Mutations in a minibinder designed against Muldoonvirus glutaredoxin

The target is glutaredoxin from Muldoonvirus, or possibly one domain of it: MIKVYGLPKRVENCYACKRTRQVLDALGVEYKYHEIYEMAGVISWKPGMRAVMQEARAVHGHSSVPLVYSGDTYVGGLRKLLEHLESLGYDTDI

The starting minibinder has the sequence: HLLNIKNMSLKELVPALLMYDFDGMSEKEAKELIEQIMQWLRENGMEKIIKHFEKVLEKEDDPITLLMMLIAILAFYDTEMEKADASQNQ

The predicted pose of the binder on its target:
């Protein structure tokens, strides 16, 4: 199960978050998309998302979005996801 | 890898910040980029964004979190402005 942590979907100009979903949808790869912030009113963390992002930074040096895991295994951002999918035999040139 | 953002429009700034490599960024680097972005916001009269970030400063003190939230605020406002422009073209 791929887990993707990113900006709220309403923030449509995050190309990397949007492309991540587009690729996974097109390839039929099962995933969950977790929005890390609540944007109604003053921006704030969604429940549990501070801990997720702080751990990725502390353990993997990963501070940006999207943040991608395969199960419990850290993958990275969009580029690393595409590399991971290709190693599994998917054609990500779409 | 500091960006030269002085002459960018909002439409140029947001993609540049979202594509910027923040992995391994120090707190000092985050503070420096925050100040650069805040200078840009002041020079470009972005009062709504400035006021929004000032409220975040009341409850967040980690420079990396502050930087990421500031970028998300910018992206949000850019998105909302684009939707408003698209509505006017109908």
């Amino acid at each position: 199960m791929i887990k993707v942590y990113g900006l709220p979907k309403r923030v449509e100009n995050c190309y990397a978050c949007k492309r991540t979903r587009q690729v996974l949808d097109a390839l039929g790869v099962e995933y969950k998309y977790h929005e890390i912030y609540e944007m109604a009113g003053v921006i704030s963390w969604k429940p549990g998302m501070r801990a997720v992002m702080q751990e990725a930074r502390a353990v993997h040096g990963h501070s940006s979005v999207p943040l991608v895991y395969s199960g419990d295994t850290y993958v990275g951002g969009l580029r690393k996801l595409l590399e991971h999918l290709e190693s599994l035999g998917y054609d990500t040139d779409i | 890898h500091l960006l030269n953002i002085k002459n960018m429009s909002l439409k140029e700034l947001v993609p540049a910040l979202l594509m910027y490599d923040f992995d391994g960024m120090s707190e000092k680097e985050a503070k420096e980029l925050i100040e650069q972005i805040m200078q840009w916001l002041r020079e470009n009269g972005m009062e709504k964004i400035i006021k929004h970030f000032e409220k975040v400063l009341e409850k967040e003190d980690d420079p990396i979190t502050l930087l990421m939230m500031l970028i998300a605020i910018l992206a949000f406002y850019d998105t909302e402005m684009e939707k408003a422009d698209a509505s006017q073209n109908q």

All structures and effects on binding described here are computed estimates that have not been tested by experiment.

The prediction for Leu18→Phe + Phe22→His + Lys83→Ser is essentially no change in binding, so the starting design remains the parent sequence. In the binder's first helix, leucine 18 rests against target Cys14, and the larger ring also reaches Leu7 and Asn13. The other mutated positions lie at the margin of the interface. Binder Phe76 loses contact with target Val11, which may offset the added packing.

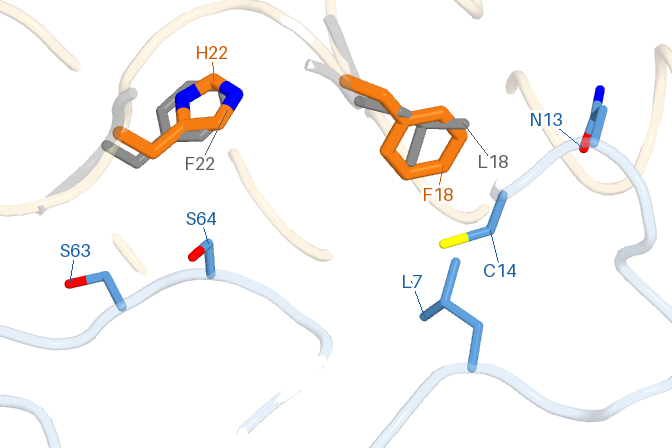
Leu18→Phe and Phe22→His near target Leu7, Asn13, Cys14, Ser63 and Ser64, with old side chains in gray, new ones in orange and target residues in blue. The close-ups each come from a single predicted structure, whose polar contacts are dashed; the text counts only contacts that most of the models share.

The Val14→Thr + Leu18→Tyr + Glu60→Ala + Met69→Ala variant is predicted to associate far less readily than the parent sequence. Met69, in the binder's fourth helix, lies across target Tyr37, Ile43, Ser44 and Trp45, a largely hydrophobic patch that alanine is too short to cover. The binder's Glu60 loop salt bridge to target Arg50 also disappears. Neighboring Asp61 takes it over and Tyr18 adds contact with target Leu7, but apparently neither compensates.

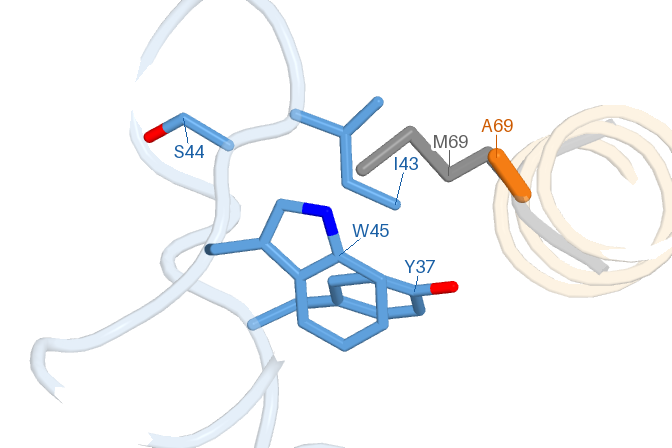
Met69→Ala beside target Tyr37, Ile43, Ser44 and Trp45.

His52→Phe + Val56→Ser + Asp62→Asn + Ala72→Gly gives a much worse predicted binder. In the third helix, Phe52 keeps contact with target Val42 but cannot make histidine's hydrogen bond to the Ile43 backbone. Neutral Asn62 gives up a salt bridge to target Arg57, while Gly72 loses its packing against target Tyr37 and may destabilize the fourth helix.

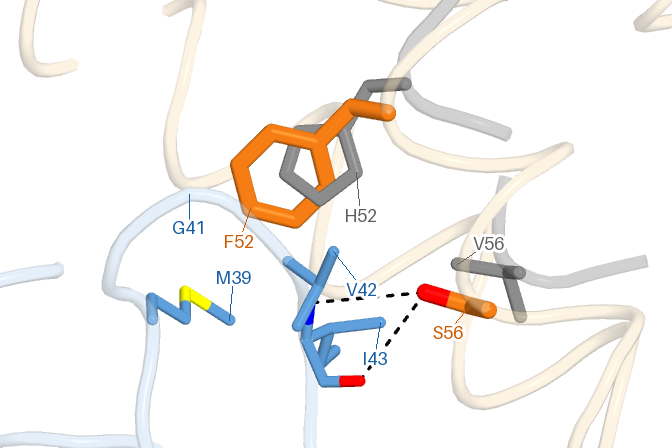
His52→Phe and Val56→Ser near target Met39, Gly41, Val42 and Ile43.

With Phe22→Tyr + Val56→Ala + Ile73→Thr + Glu80→Arg, the hold on the target is expected to weaken. The clearest local change is in the fourth helix, where Ile73 sits against target Ile43 and the smaller, more polar threonine only grazes it. The other mutated positions make little contact before or after.

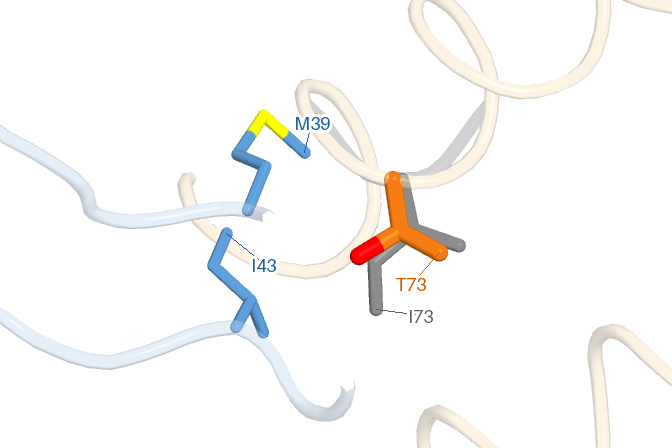
Ile73→Thr beside target Met39 and Ile43.

The Met69→Pro + Ala72→Phe + Asp78→His + Thr79→Asn mutations leave the modeled grip much looser. Proline retains only target Tyr37 from methionine's patch and probably distorts the helix. Binder positions 78 and 79 both lose hydrogen bonds to target Asn13, although Asn79 finds the Arg10 backbone. Phe72 spreads widely, from target Leu7 to Ile43, without rescuing the variant.

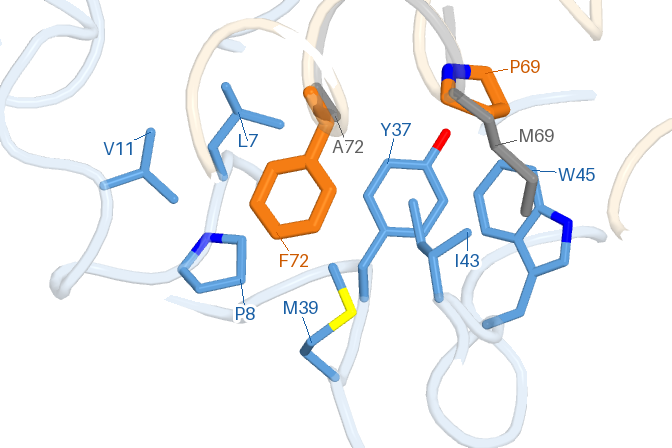
Ala72→Phe and Met69→Pro near target Leu7, Val11, Tyr37, Met39, Ile43 and Trp45.

For Ile73→Ala + Ala75→Ile + Phe76→Ile, the prediction is a large loss. Ala73 scarcely reaches target Ile43, and Ile76 keeps Met39 but loses the ring's contacts with Arg10 and Val11. Ile75 leans against target Val11 and Asn13, but the backbone hydrogen bond from this position to Asn13 is gone.

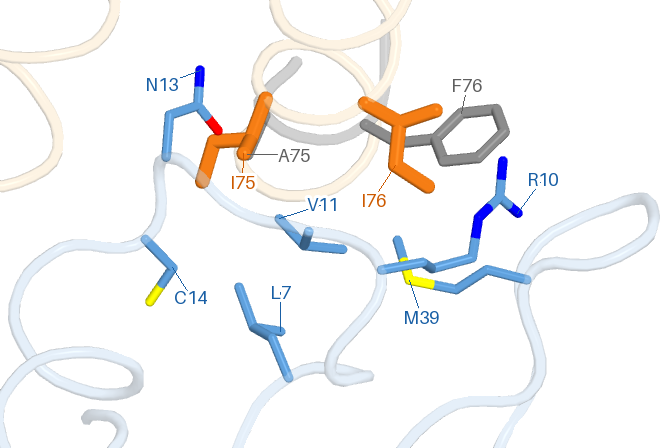
Phe76→Ile and Ala75→Ile near target Arg10, Val11, Asn13 and Met39.

The target is predicted to bind the Asp23→Ser + Glu60→Phe + Ala75→Lys + Asp78→Glu variant far less readily, and the complex cannot be modeled reliably. In the parent sequence, Asp23 hydrogen bonds to the backbone of target Ser63, Glu60 pairs with Arg50, and Ala75 and Asp78 engage Asn13. Disturbing these separate polar anchors together may be the cause.

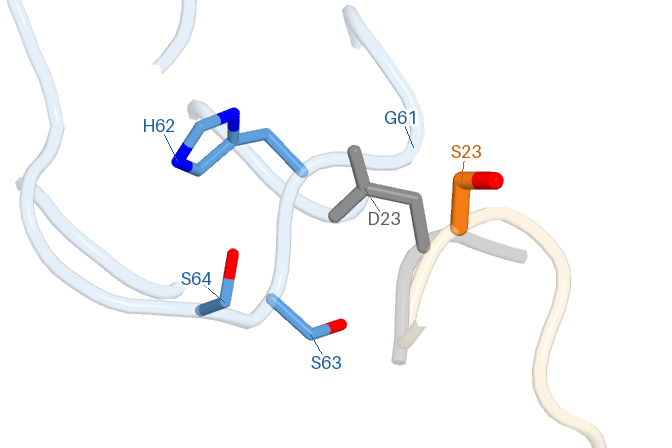
Asp23→Ser, laid onto the parent's pose, near target Gly61, His62, Ser63 and Ser64.

Leu18→Ile + Asp62→Asn + Ala72→Ile + Ile73→Val is computed to be a much poorer binder. Asn62 again forfeits the salt bridge to target Arg57, and Val73 draws back from Ile43. Ile18 and Ile72 gain contacts, yet binder Ala75 and Asp78 lose their hydrogen bonds to target Asn13. Extra bulk at 72 may displace that end of the helix.

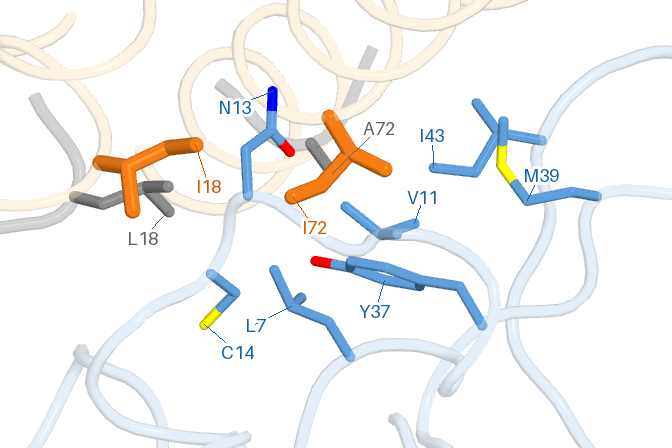
Ala72→Ile and Leu18→Ile near target Leu7, Asn13, Cys14, Tyr37, Met39 and Ile43.

When Ile64→Val + Phe76→Lys + Asp78→Glu + Thr79→Gln is applied, predicted binding strengthens, and this variant becomes the parent sequence. Thr79 bonded only to target Asn13, whereas the longer glutamine hydrogen bonds to the backbone of Arg10, Glu12 and Asn13 and lies against Val11. Lys76 retains packing with target Met39 and adds a bond to its backbone, despite the nearby positive charge of Arg10. Val64 and Glu78 preserve the contacts with target Arg57 and Asn13, respectively. Long polar side chains seem suited to these loops with their accessible backbone, though no single mutation can be credited.

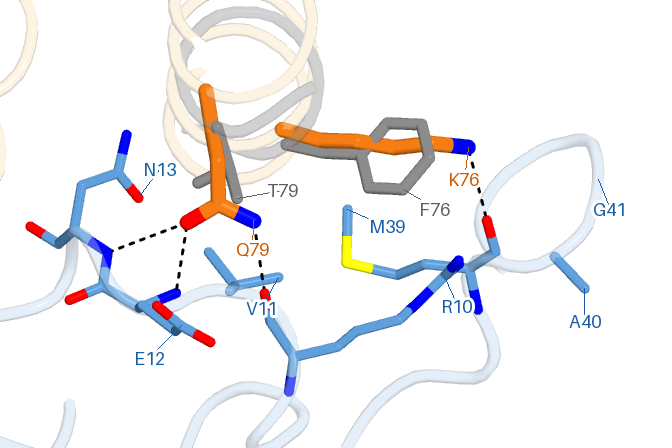
Thr79→Gln and Phe76→Lys near target Arg10 to Asn13 and Met39 to Gly41.

Asp62→Gln + Thr65→Ile + Met69→Ser + Ala75→Thr makes the predicted hold far looser, with no dependable placement on the target. The mutations remove the charge that paired with target Arg57 and alter both Thr65 and Met69, which lay against target Trp45. Small, polar serine is probably a poor match for that hydrophobic patch.

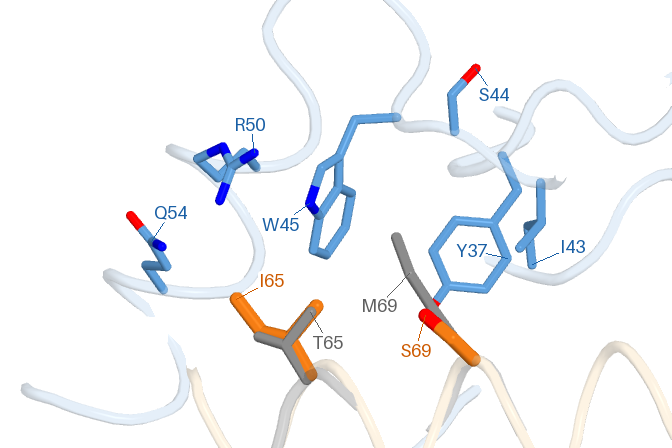
Met69→Ser and Thr65→Ile, laid onto the parent's pose, near target Tyr37, Ile43, Trp45, Arg50 and Gln54.

The modeled result of Phe22→Arg + Ile73→Thr + Glu78→Asp is a large loss. Thr73 again fails to sit firmly against target Ile43. Asp78 keeps the hydrogen bond to target Asn13, and Arg22 merely brushes Ser63 to Val65. Poorer packing at 73 is a plausible contributor, but the contacts do not explain the size of the drop.

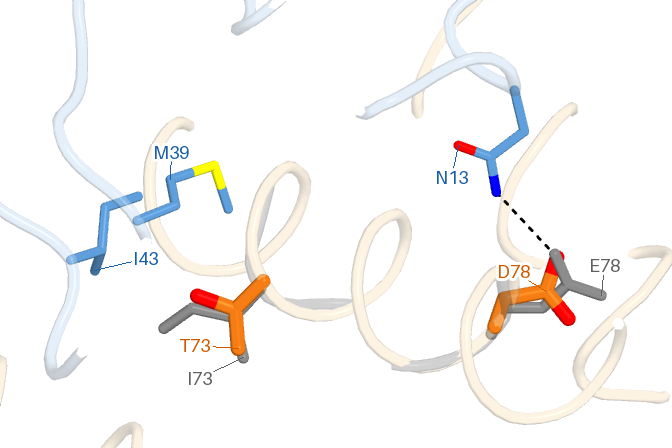
Ile73→Thr and Glu78→Asp near target Asn13, Met39 and Ile43.

The Glu27→Phe + Lys55→Arg + Ala75→Gln variant should associate about as readily as the parent sequence, which is retained. Arg55 rests against target Val42 as lysine did, and position 27 contributes little either way. Gln75 keeps the backbone hydrogen bond to target Asn13 and adds a bond to that residue's backbone, perhaps balanced by small losses such as binder Leu18 leaving target Cys14.

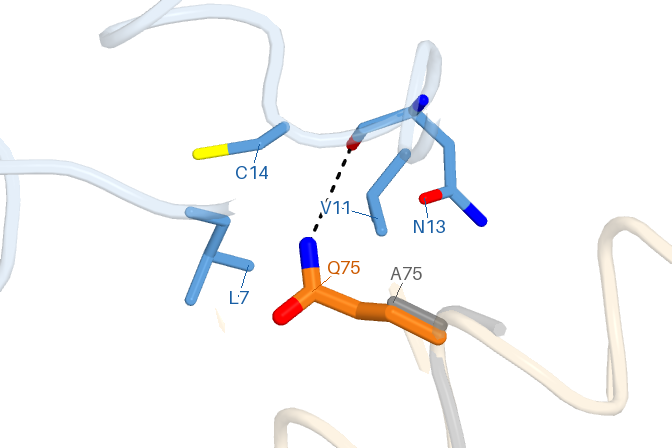
Ala75→Gln near target Leu7, Val11, Asn13 and Cys14.

Leu18→Ala + Lys59→Glu + Glu60→Ile yields a far worse predicted binder. Ala18 no longer reaches target Cys14. In the parent sequence, Glu60 both hydrogen bonds to target Trp45 and pairs with Arg50, and isoleucine can do neither. The new Glu59 only skims Arg50, so moving the charge one position along appears to be no substitute.

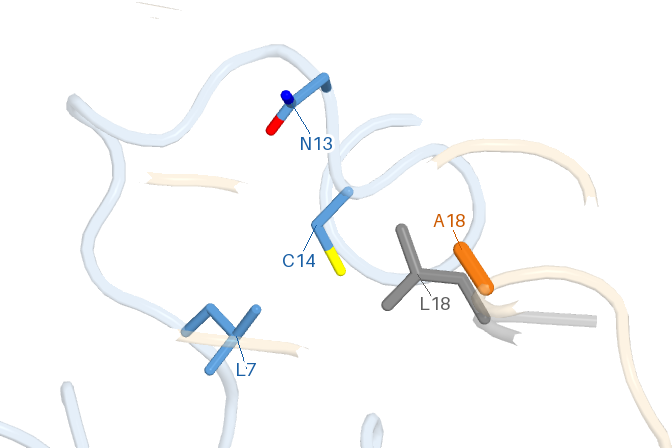
Leu18→Ala near target Leu7, Asn13 and Cys14.

With Val14→Ile + Glu27→Phe + Lys55→Arg + Glu60→Leu, binding is expected to weaken sharply, and the modeled pose is too uncertain to interpret. Because the mutations at 27 and 55 were tolerated alongside Gln75, suspicion falls on the other two. Val14 hardly met the target, making the loss of Glu60's bonds to target Trp45 and Arg50 the likelier cause.

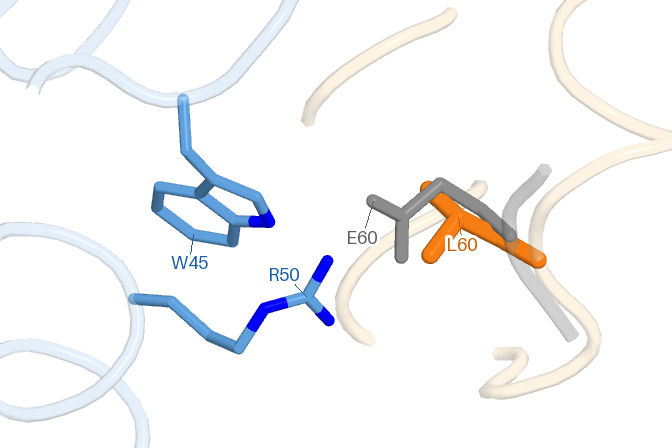
Glu60→Leu, laid onto the parent's pose, beside target Trp45 and Arg50.

Under Phe22→Leu + Glu27→Arg + Lys59→Ser + Gln79→Tyr, the computed grip is much looser. Tyr79 lies against target Glu12 but makes none of glutamine's hydrogen bonds to the loop backbone. Arg27 also brings a positive charge close to target Arg57, where repulsion is likely.

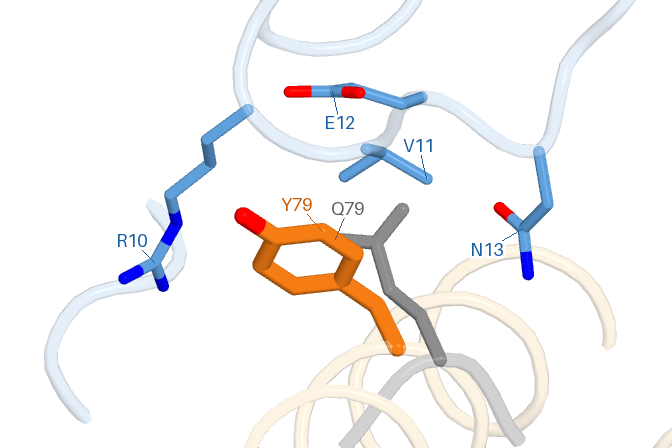
Gln79→Tyr beside target Arg10, Val11, Glu12 and Asn13.

The prediction for Lys59→Ser + Asp62→Trp + Met68→Val + Met69→Leu is a large loss, and the binder shifts on the target. Trp62 trades the salt bridge to target Arg57 for broad packing that includes Trp45, while Leu69 leaves Trp45 and moves toward Leu7 and Val11. Binder Glu27 picks up Arg57, but Gly24 loses its backbone hydrogen bond to target Gly61 and His52 leaves Val42. The new contacts seem to come at the expense of the original fit.

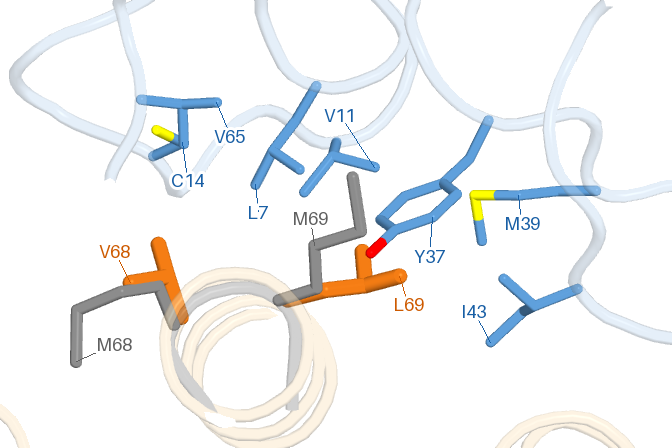
Met69→Leu and Met68→Val, with the old binder laid onto the new pose, near target Leu7, Val11, Cys14, Tyr37, Ile43 and Val65.

The Leu18→Phe + Phe22→Tyr + Ser87→Lys variant is predicted to associate more readily and becomes the parent sequence. Phe18 extends leucine's contact with target Cys14 to Leu7 and Asn13, and binder Ala72 also gains Leu7. Tyr22 lightly touches target Gly61, Ser63 and Ser64, and Lys87 makes no lasting contact. Wider packing around Leu7 is a reasonable explanation, but Phe18 brought no gain in the first variant, so any benefit may depend on the accompanying residues.

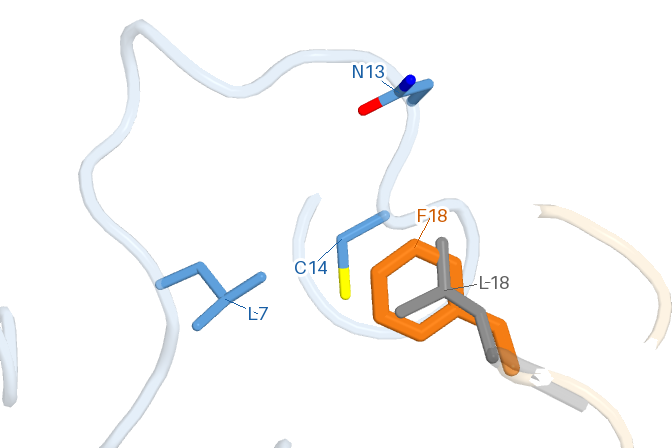
Leu18→Phe beside target Leu7, Asn13 and Cys14.

Phe18→Val + Glu27→Asn + Val56→Ala + Ala72→Val is modeled as a much worse binder. Val18 keeps target Cys14 but loses Leu7 and Asn13. Val72 adds target Ile43 to its contacts, while binder Lys76 loses its bond to the target Met39 backbone, again suggesting little room for bulk at 72. A new hydrogen bond from Asn27 to target Arg57 does not make up the difference.

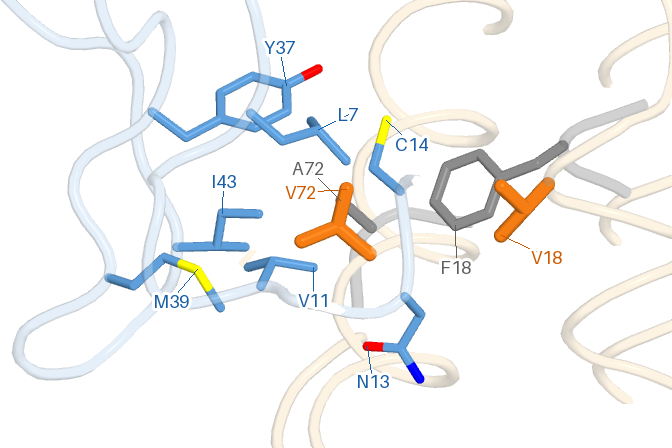
Ala72→Val and Phe18→Val near target Leu7, Asn13, Cys14, Tyr37, Met39 and Ile43.

When Gly24→Tyr + Glu60→Trp + Met69→Arg + Ile73→Ala is applied, predicted binding weakens greatly and no convincing complex emerges. The mutations remove the partner of target Arg50, place a charge at the Tyr37, Ile43 and Trp45 patch, and shorten the side chain against Ile43. Tyrosine may also disturb the loop in which binder Gly24 bonds to target Gly61.

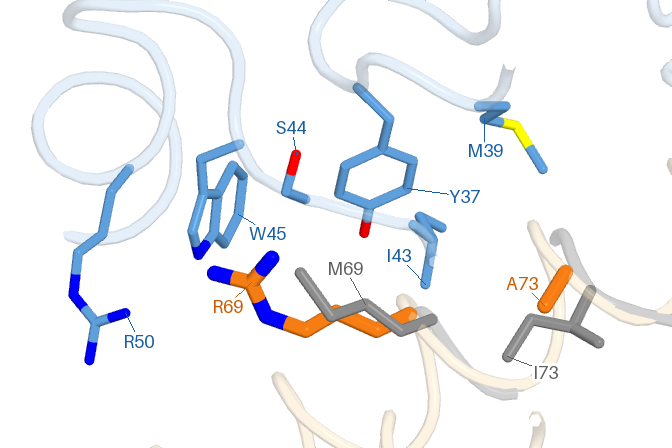
Met69→Arg and Ile73→Ala, laid onto the parent's pose, near target Tyr37, Met39, Ile43, Trp45 and Arg50.

The best design overall carries Leu18→Phe + Phe22→Tyr + Ile64→Val + Phe76→Lys + Asp78→Glu + Thr79→Gln + Ser87→Lys. It is predicted to bind better than the starting design, with a confidently modeled interface, and its sequence is: HLLNIKNMSLKELVPALFMYDYDGMSEKEAKELIEQIMQWLRENGMEKIIKHFEKVLEKEDDPVTLLMMLIAILAKYEQEMEKADAKQNQ

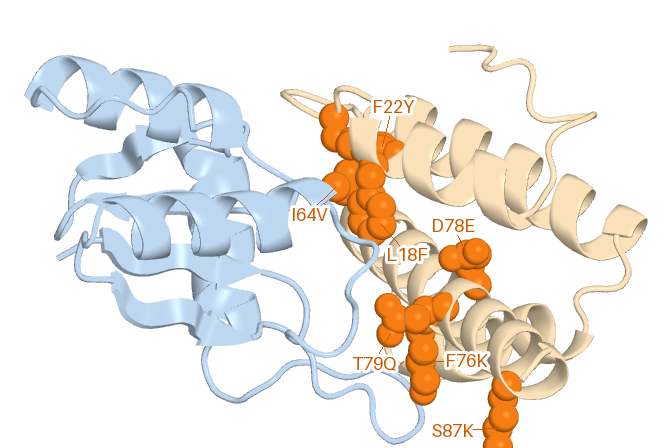
The final complex, with the target in pale blue, the binder in pale orange and side chains that differ from the start as orange spheres.

The predictions favor a binder that covers the target's hydrophobic patch and secures its edges with polar bonds, although mutations were always combined and each positional preference is an inference. At the center, they favor Met69 across target Tyr37, Ile43 and Trp45, Ile73 against Ile43, and a small alanine at 72. On one side, acidic Glu60 and Asp62 pair with target Arg50 and Arg57. On the other, long polar Lys76, Glu78 and Gln79 hydrogen bond to the target's Met39 backbone and its Arg10 to Asn13 loop, and a large hydrophobic residue at 18 covers Cys14 and, as phenylalanine, Leu7. Binder His52 and Gly24 add hydrogen bonds to the backbone of target Ile43 and Gly61.

The predictions disfavor replacing Met69, shrinking Ile73 or residue 18, changing the size of Ala72, removing the acidic charge at 60 or 62, and exchanging Gln79 for an aromatic ring. Added contacts are seldom enough to improve modeled binding when existing packing, salt bridges or backbone hydrogen bonds are lost along the way.